# Minibinder design against an adenylyltransferase/cytidyltransferase family protein

Target sequence (possibly one domain of the protein): MKIGYTTGVFDLFHVGHVNILKNARSMCDRLIVGVTTDDLVAYKNKKAVIPFHERCEIVRNIKHVDVVVPQEDLDKFKVWEKLKFDVLFVGDDWHKSPRWEDLEKKFDDVGVKVVYFPYTKGTSSTLINEILHKERTKLNGIEDKSNDNQPDNTINSMNQNI

Starting binder: MFIFEISEEIKEKLLKVFDEEQLEILLNYFKDYGEKKNGATSATITAKESKERTTYIIDFKNKDGNVLEFQFFVRN

The two are predicted to dock like this:
Amino acid sequence: MKIGYTTGVFDLFHVGHVNILKNARSMCDRLIVGVTTDDLVAYKNKKAVIPFHERCEIVRNIKHVDVVVPQEDLDKFKVWEKLKFDVLFVGDDWHKSPRWEDLEKKFDDVGVKVVYFPYTKGTSSTLINEILHKERTKLNGIEDKSNDNQPDNTINSMNQNI
Amino acid sequence: MFIFEISEEIKEKLLKVFDEEQLEILLNYFKDYGEKKNGATSATITAKESKERTTYIIDFKNKDGNVLEFQFFVRN
Repeated sequence: MKIGYTTGVFDLFHVGHVNILKNARSMCDRLIVGVTTDDLVAYKNKKAVIPFHERCEIVRNIKHVDVVVPQEDLDKFKVWEKLKFDVLFVGDDWHKSPRWEDLEKKFDDVGVKVVYFPYTKGTSSTLINEILHKERTKLNGIEDKSNDNQPDNTINSMNQNI
Repeated sequence: MFIFEISEEIKEKLLKVFDEEQLEILLNYFKDYGEKKNGATSATITAKESKERTTYIIDFKNKDGNVLEFQFFVRN
């Protein structure tokens, strides 16, 4: 039995999230999905629009998801030490960080395969946040670069946008 | 001490989906979450079946009663 793992915030759930989960499930026998807790999102100096419990409820109702677990640790290797999954599914922007090269080596040493997904164009959390930022700026008439709704780069944060 | 209250029937259903090692790993993961984050001292697992999925409901408790409910699906 091959256990797959993927993780994300899964805020403002959209079809890009469905595609990632569908593709992940097609490559394993059971898919475990870690949903980032509100405390962990806050630790990253961010805030999810949808509360953790509701994000879990949305994700666990997706056809391709077998098990939803709370994700409380950003370190995917520490999560592996607890869950012992066989395959890790991540967005294709993982290659841009030197830290990920070390993590790939750690996973290779323990026999865990890392699979990268291409980003699906269309609706995304980044696009939604960008639209909300534009509307807020119009209503307030104030330019504030510290605003929480500044869109993240879609290339850099596929798991964050999920 | 933390106690998982799981009927033999529920355990047998879970063992049809996960091997014994993986099931122990999953239950320990949920135990750690309930105990460390929410102060739970026990949990009860029940199941609700449908044609496509079995829903497992984990009710975490302390001395004052239920403190957290968590659900996950397992595909049939």

All structures and effects described here were predicted, and none came from binding measurements.

## Binder helix 2 and strand 4

The mutant p.Gln22Phe, in helix 2, ranked higher than the starting design. Glutamine had rested against target Ile3, whereas phenylalanine reached both Ile3 and Ile32, and binder Phe30 gained contact with target Val67. The ring probably suited these nonpolar strand residues better than an amide did. This mutant became the current lead.

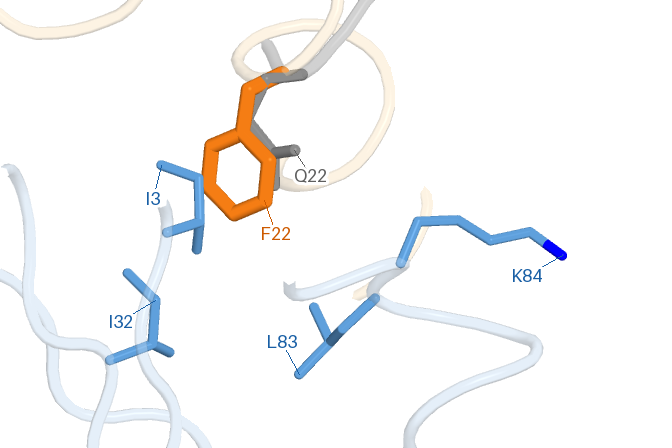
Binder p.Gln22Phe near target Ile3, Ile32, Leu83 and Lys84, with the old side chain gray, the new one orange and target residues blue. In every panel, a dashed line is a polar contact in that particular model; the discussion ignores those that don't recur across predictions.

On strand 4, p.Phe73Ser scored above the current lead and was carried forward. Phenylalanine had lain against target Arg60 and Asn61, while serine touched only Arg60. Binder Phe30 also traded target Val67 for Pro70. A small polar residue may have suited this polar patch, though the contacts did not clearly explain the gain.

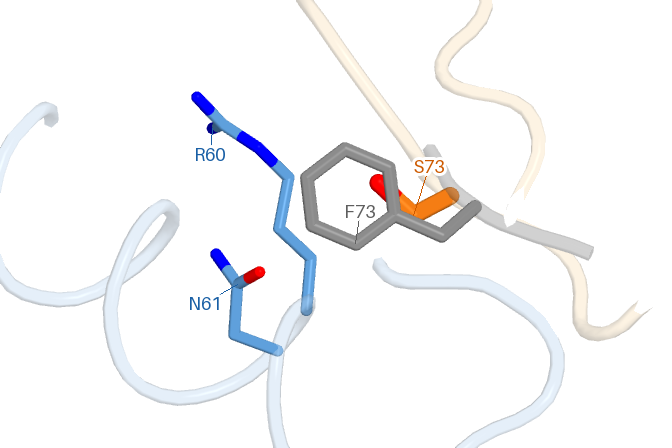
Binder p.Phe73Ser with target Arg60 and Asn61.

## The start of binder helix 2

The mutation p.Phe22Arg was predicted to be helpful and joined the current lead. Arginine gave up target Ile32 but kept Ile3, hydrogen-bonded to the Lys84 backbone and formed a salt bridge with Asp86. Binder Phe18 also gained contact with Ile3. Arginine apparently served both sides of this site, laying its aliphatic stem on isoleucine and extending its charged tip to the neighboring loop.

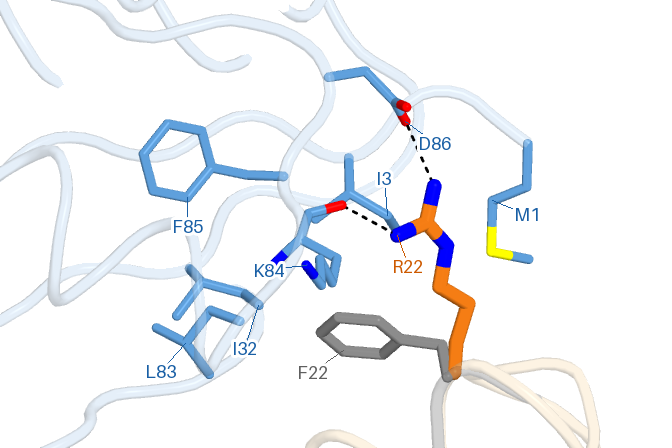
Binder p.Phe22Arg with target Ile3, Ile32, Lys84, Asp86 and nearby residues.

With p.Arg22Val, the design ranked lower, so arginine stayed. Valine still touched target Ile3 but lost the bonds to Lys84 and Asp86, and binder Phe18 shifted from Ile3 to Asp66. A short, branched side chain probably reached too little of the site to compensate.

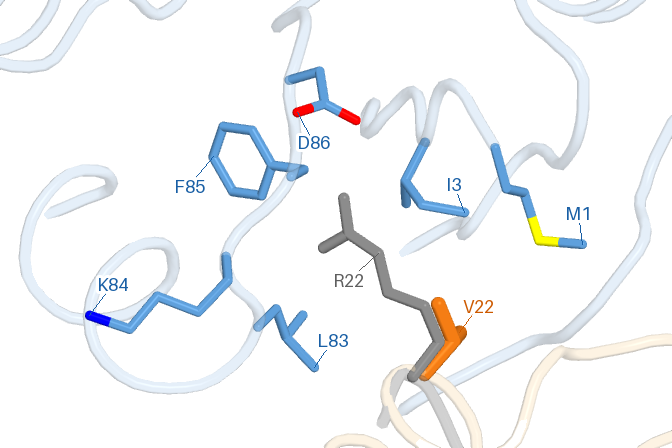
Binder p.Arg22Val with target Ile3, Lys84, Asp86 and nearby residues.

One helical turn along, p.Ile25Ser was predicted to be harmless, but brought no gain and was not kept. Isoleucine had packed against target Leu83 and Lys84, while serine only grazed these and Lys82. Binder Arg22 lost its hydrogen bond to Lys84, and binder Ser73 left target Arg60. New contacts may have offset these losses: binder Asp32 paired with target Lys82, Phe18 reached target Ile32, and the Lys16 backbone bonded to target Arg30.

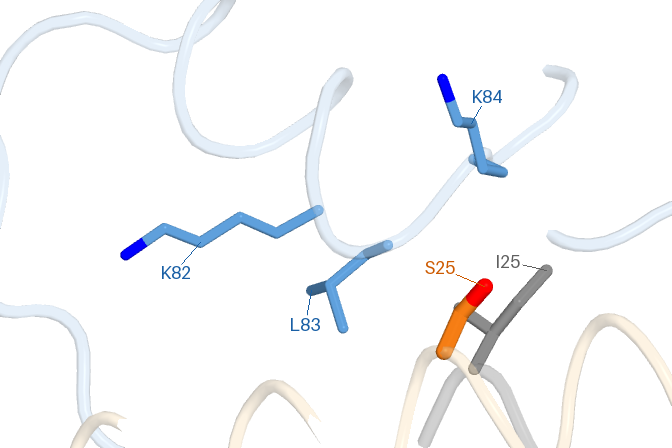
Binder p.Ile25Ser with target Lys82, Leu83 and Lys84.

The p.Arg22Trp mutant scored below the current lead and was dropped. Tryptophan spread across target Met1, Ile3, Leu83, Lys84 and Phe85, but made neither of arginine's polar bonds, and binder Phe18 lost Ile3. Broader coverage alone did not seem to replace those interactions.

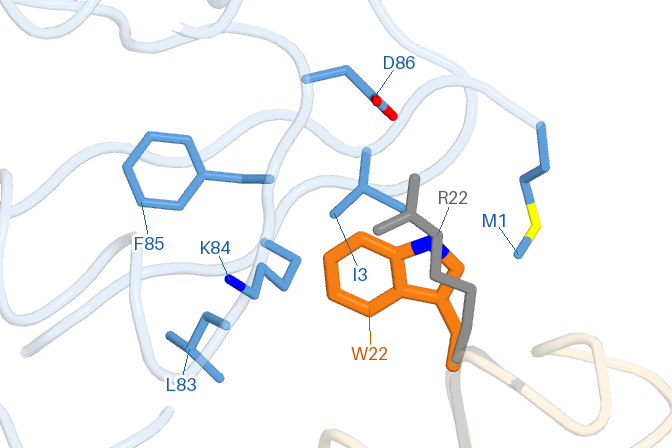
Binder p.Arg22Trp with target Met1, Ile3 and Leu83 through Asp86.

Restoring the original residue with p.Arg22Gln was predicted to be harmful, and arginine was retained. Glutamine touched target Met1 and Ile3 without bonding to Lys84 or Asp86, and binder Phe18 again lost Ile3. A shorter, neutral polar side chain appeared to be a poor substitute here.

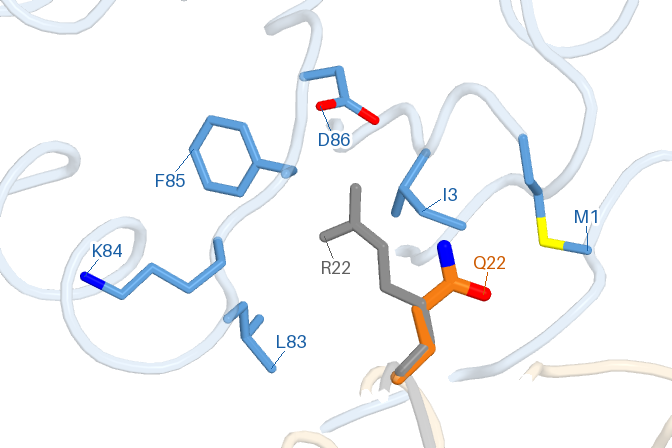
Binder p.Arg22Gln with target Met1, Ile3, Lys84, Asp86 and nearby residues.

## Binder strand 4

The mutant p.Gln71Pro ranked far higher and became the current lead. Glutamine had packed against target Arg60 and hydrogen-bonded to it; proline kept the packing and made a hydrogen bond through its backbone. Next door, binder Phe72 formed a backbone-to-backbone hydrogen bond with target Val68, and Ser73 bonded to the backbone of target Asp66. The binder's Lys16 backbone also bonded to target Arg30.

Some packing was lost, between binder Tyr29, Phe72 and Ser73 and target Pro70, Val67 and Arg60, respectively. Proline restricts backbone rotation, and it may have held the strand in a shape suited to pairing with the target's strand.

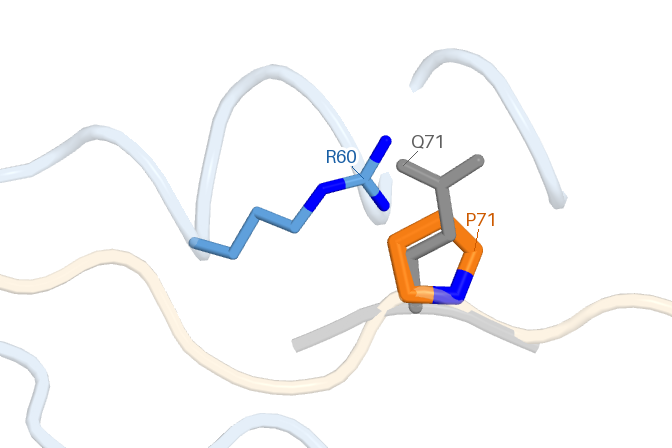
Binder p.Gln71Pro with target Arg60.

Two residues along, p.Ser73Pro scored far below the current lead and was discarded. Proline leaned on target Arg60 but, having neither a hydroxyl nor a backbone NH, could not donate serine's hydrogen bond to Asp66. The bonds from binder Phe72 to target Val68 and from binder Lys16 to target Arg30 also vanished, although some earlier packing returned. Proline at this position probably disrupted the strand pairing.

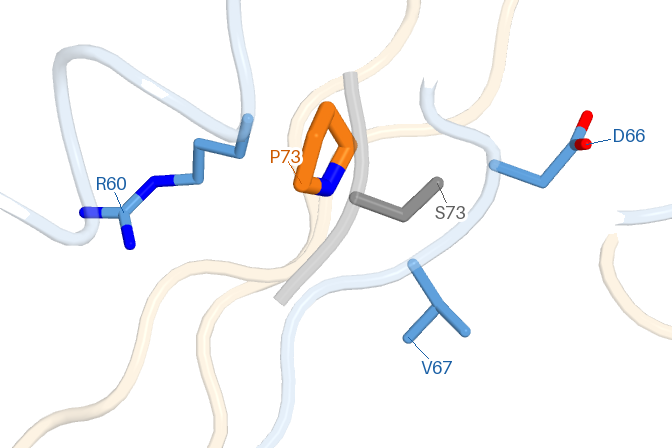
Binder p.Ser73Pro with target Arg60, Asp66 and Val67.

## Binder helix 2 and the loop at position 53

In the middle of helix 2, p.Tyr29His was predicted to be very harmful and was rejected. Tyrosine had packed against target Val69, Lys82 and Leu83 while hydrogen-bonding to the Pro70 backbone. The histidine mutant had no reliably modelled binding position, so its contacts could not be read. Its smaller, more polar ring may have been unable to both fill the site and reach that backbone.

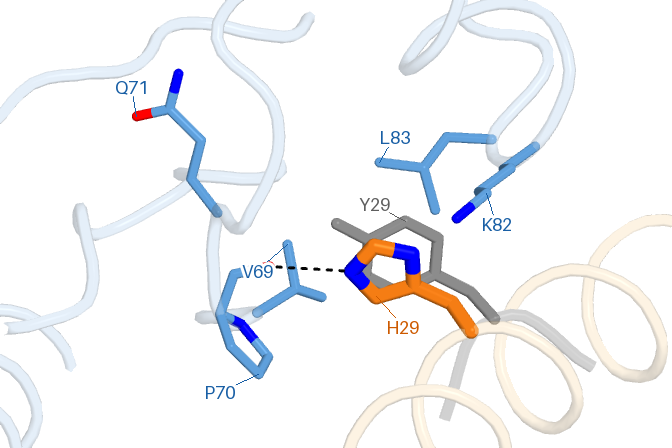
Binder p.Tyr29His with target Val69, Pro70, Gln71, Lys82 and Leu83.

The p.Arg22Met mutant ranked about level with the current lead, which kept arginine. Methionine lost the bonds to target Lys84 and Asp86 but lay against Met1, Ile3, Arg30 and Ile32. Nearby, binder Phe18 exchanged Ile3 and Arg30 for Asp66, Lys16 lost its bond to Arg30, and Asp19 touched Met1. The salt bridge was therefore dispensable in the model. Flexible nonpolar packing that reached Ile32, which valine, tryptophan and glutamine had all missed, may have compensated.

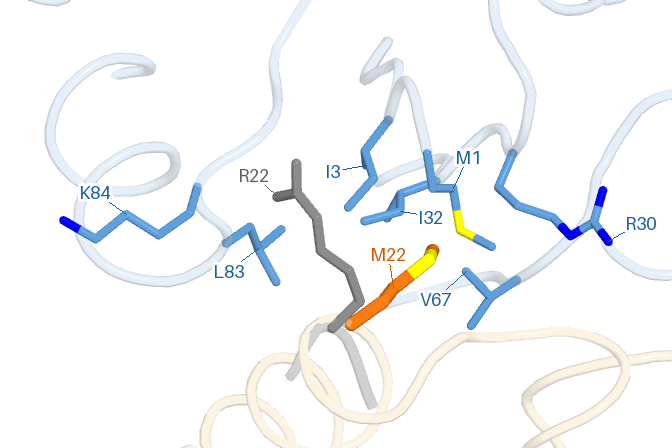
Binder p.Arg22Met with target Met1, Ile3, Arg30, Ile32 and nearby residues.

With p.Leu26Ala, the design ranked far lower, and leucine stayed. Leucine had packed against target Val67, whereas the alanine mutant could not be placed on the target with confidence. Shortening the side chain may have left a gap in the nonpolar interface or weakened the binder's own core.

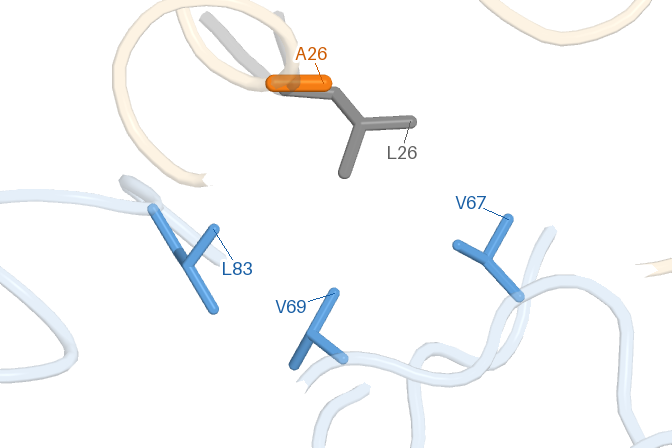
Binder p.Leu26Ala with target Val67, Val69 and Leu83.

The loop mutation p.Arg53Glu was predicted to be harmless and was not adopted. Arginine had hydrogen-bonded to target Asn61, which glutamate scarcely reached. Since even a charge reversal made little difference, this contact probably contributed little.

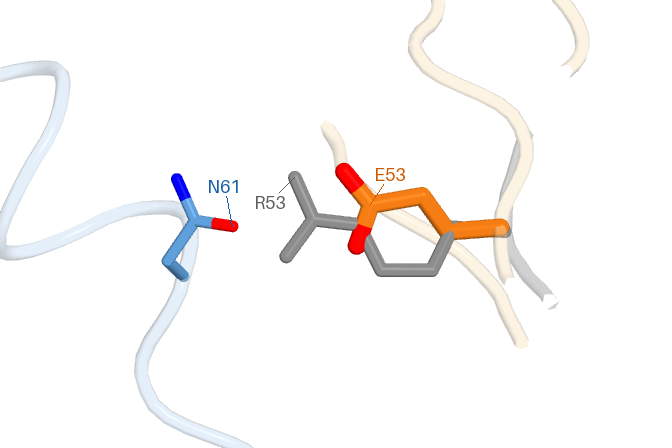
Binder p.Arg53Glu with target Asn61.

Farther along helix 2, p.Lys37Arg scored about the same as the current lead, so lysine remained. Lysine had formed a salt bridge with target Asp39, and arginine paired with both Asp39 and Glu72. The added bridge brought no clear benefit, perhaps because water competes well for charged groups at a protein surface.

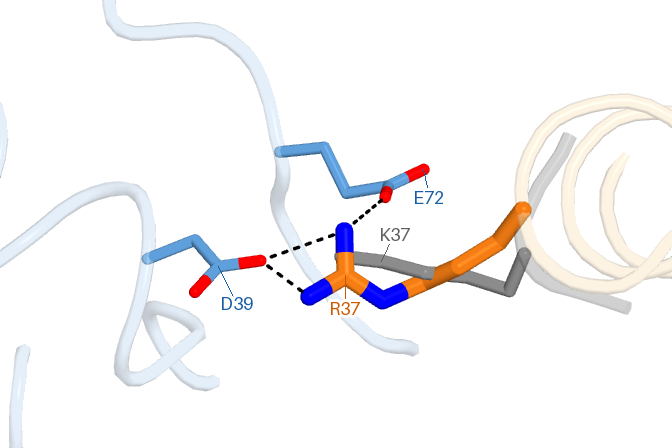
Binder p.Lys37Arg with target Asp39 and Glu72.

The mutation p.Leu26Glu was predicted to be harmful and was not kept. Glutamate lost leucine's contact with target Val67, instead touching Ile32 and forming a salt bridge with Arg30. Binder Lys16 lost its bond to Arg30, Phe18 left Ile3, and Arg22 switched its hydrogen bond from the backbone of target Lys84 to that of Leu83. Together with the alanine result, this suggested that position 26 needed nonpolar bulk, which a salt bridge could not fully replace.

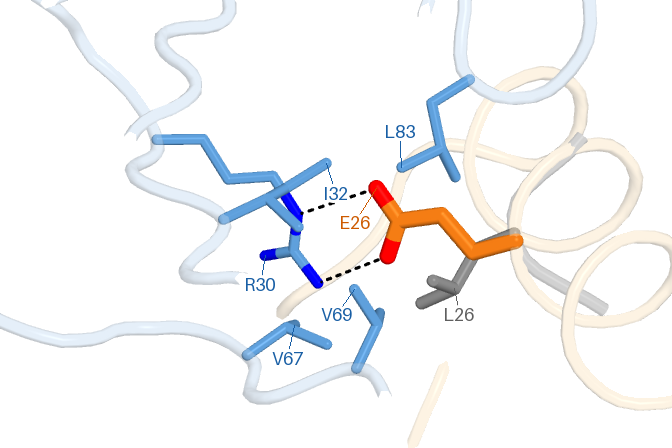
Binder p.Leu26Glu with target Arg30, Ile32, Val67, Val69 and Leu83.

The p.Tyr33Arg mutant, also in helix 2, ranked far lower and was set aside. Tyrosine had packed against target Pro70 and Glu72; arginine kept Pro70 and formed a salt bridge with Glu72. However, binder Phe30 lost Pro70, Lys37 lost its bridge to target Asp39, and Lys16 lost its bond to Arg30. Binder Arg75 also came close to the like-charged target Arg25. The flat aromatic ring probably supported the surrounding interface better than a flexible, charged chain.

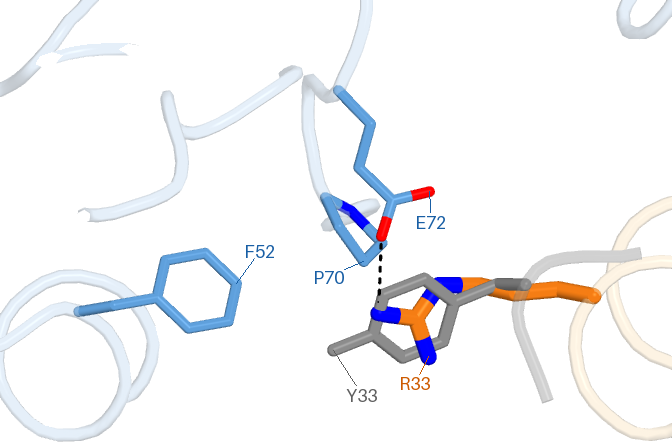
Binder p.Tyr33Arg with target Phe52, Pro70 and Glu72.

## The resulting interface

The best design was p.Gln22Arg/p.Gln71Pro/p.Phe73Ser. It ranked far higher than the starting binder, and its interface was predicted with confidence.

Final sequence: MFIFEISEEIKEKLLKVFDEERLEILLNYFKDYGEKKNGATSATITAKESKERTTYIIDFKNKDGNVLEFPFSVRN

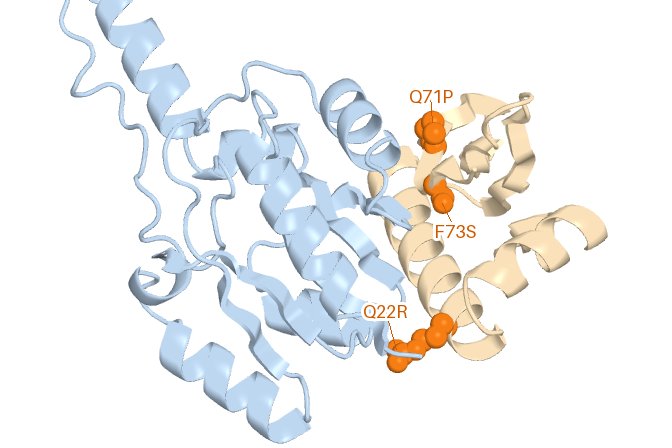
The whole final complex, with the target pale blue, the binder pale orange and side chains that differ from the start shown as orange spheres.

The predictions favored a nonpolar and aromatic face on binder helix 2: leucine at 26 against target Val67, tyrosine at 29 against Val69 and Leu83 with a bond to the Pro70 backbone, and tyrosine at 33 over Pro70. Binder Phe18, Phe30 and Phe70 added packing but were never varied. Position 22 did best with a long, flexible side chain, either arginine reaching target Asp86 or methionine reaching Ile32.

On strand 4, the predictions favored proline at 71 and a small hydrogen-bond donor, serine, at 73, which together accompanied bonds to the target backbone at Val68 and Asp66. Positions 25, 37 and 53 tolerated the substitutions tried. The changes to avoid were proline at 73, smaller or charged replacements at 26, 29 and 33, and valine, tryptophan or glutamine at 22. New salt bridges at 26 and 33 did not make up for the packing they displaced.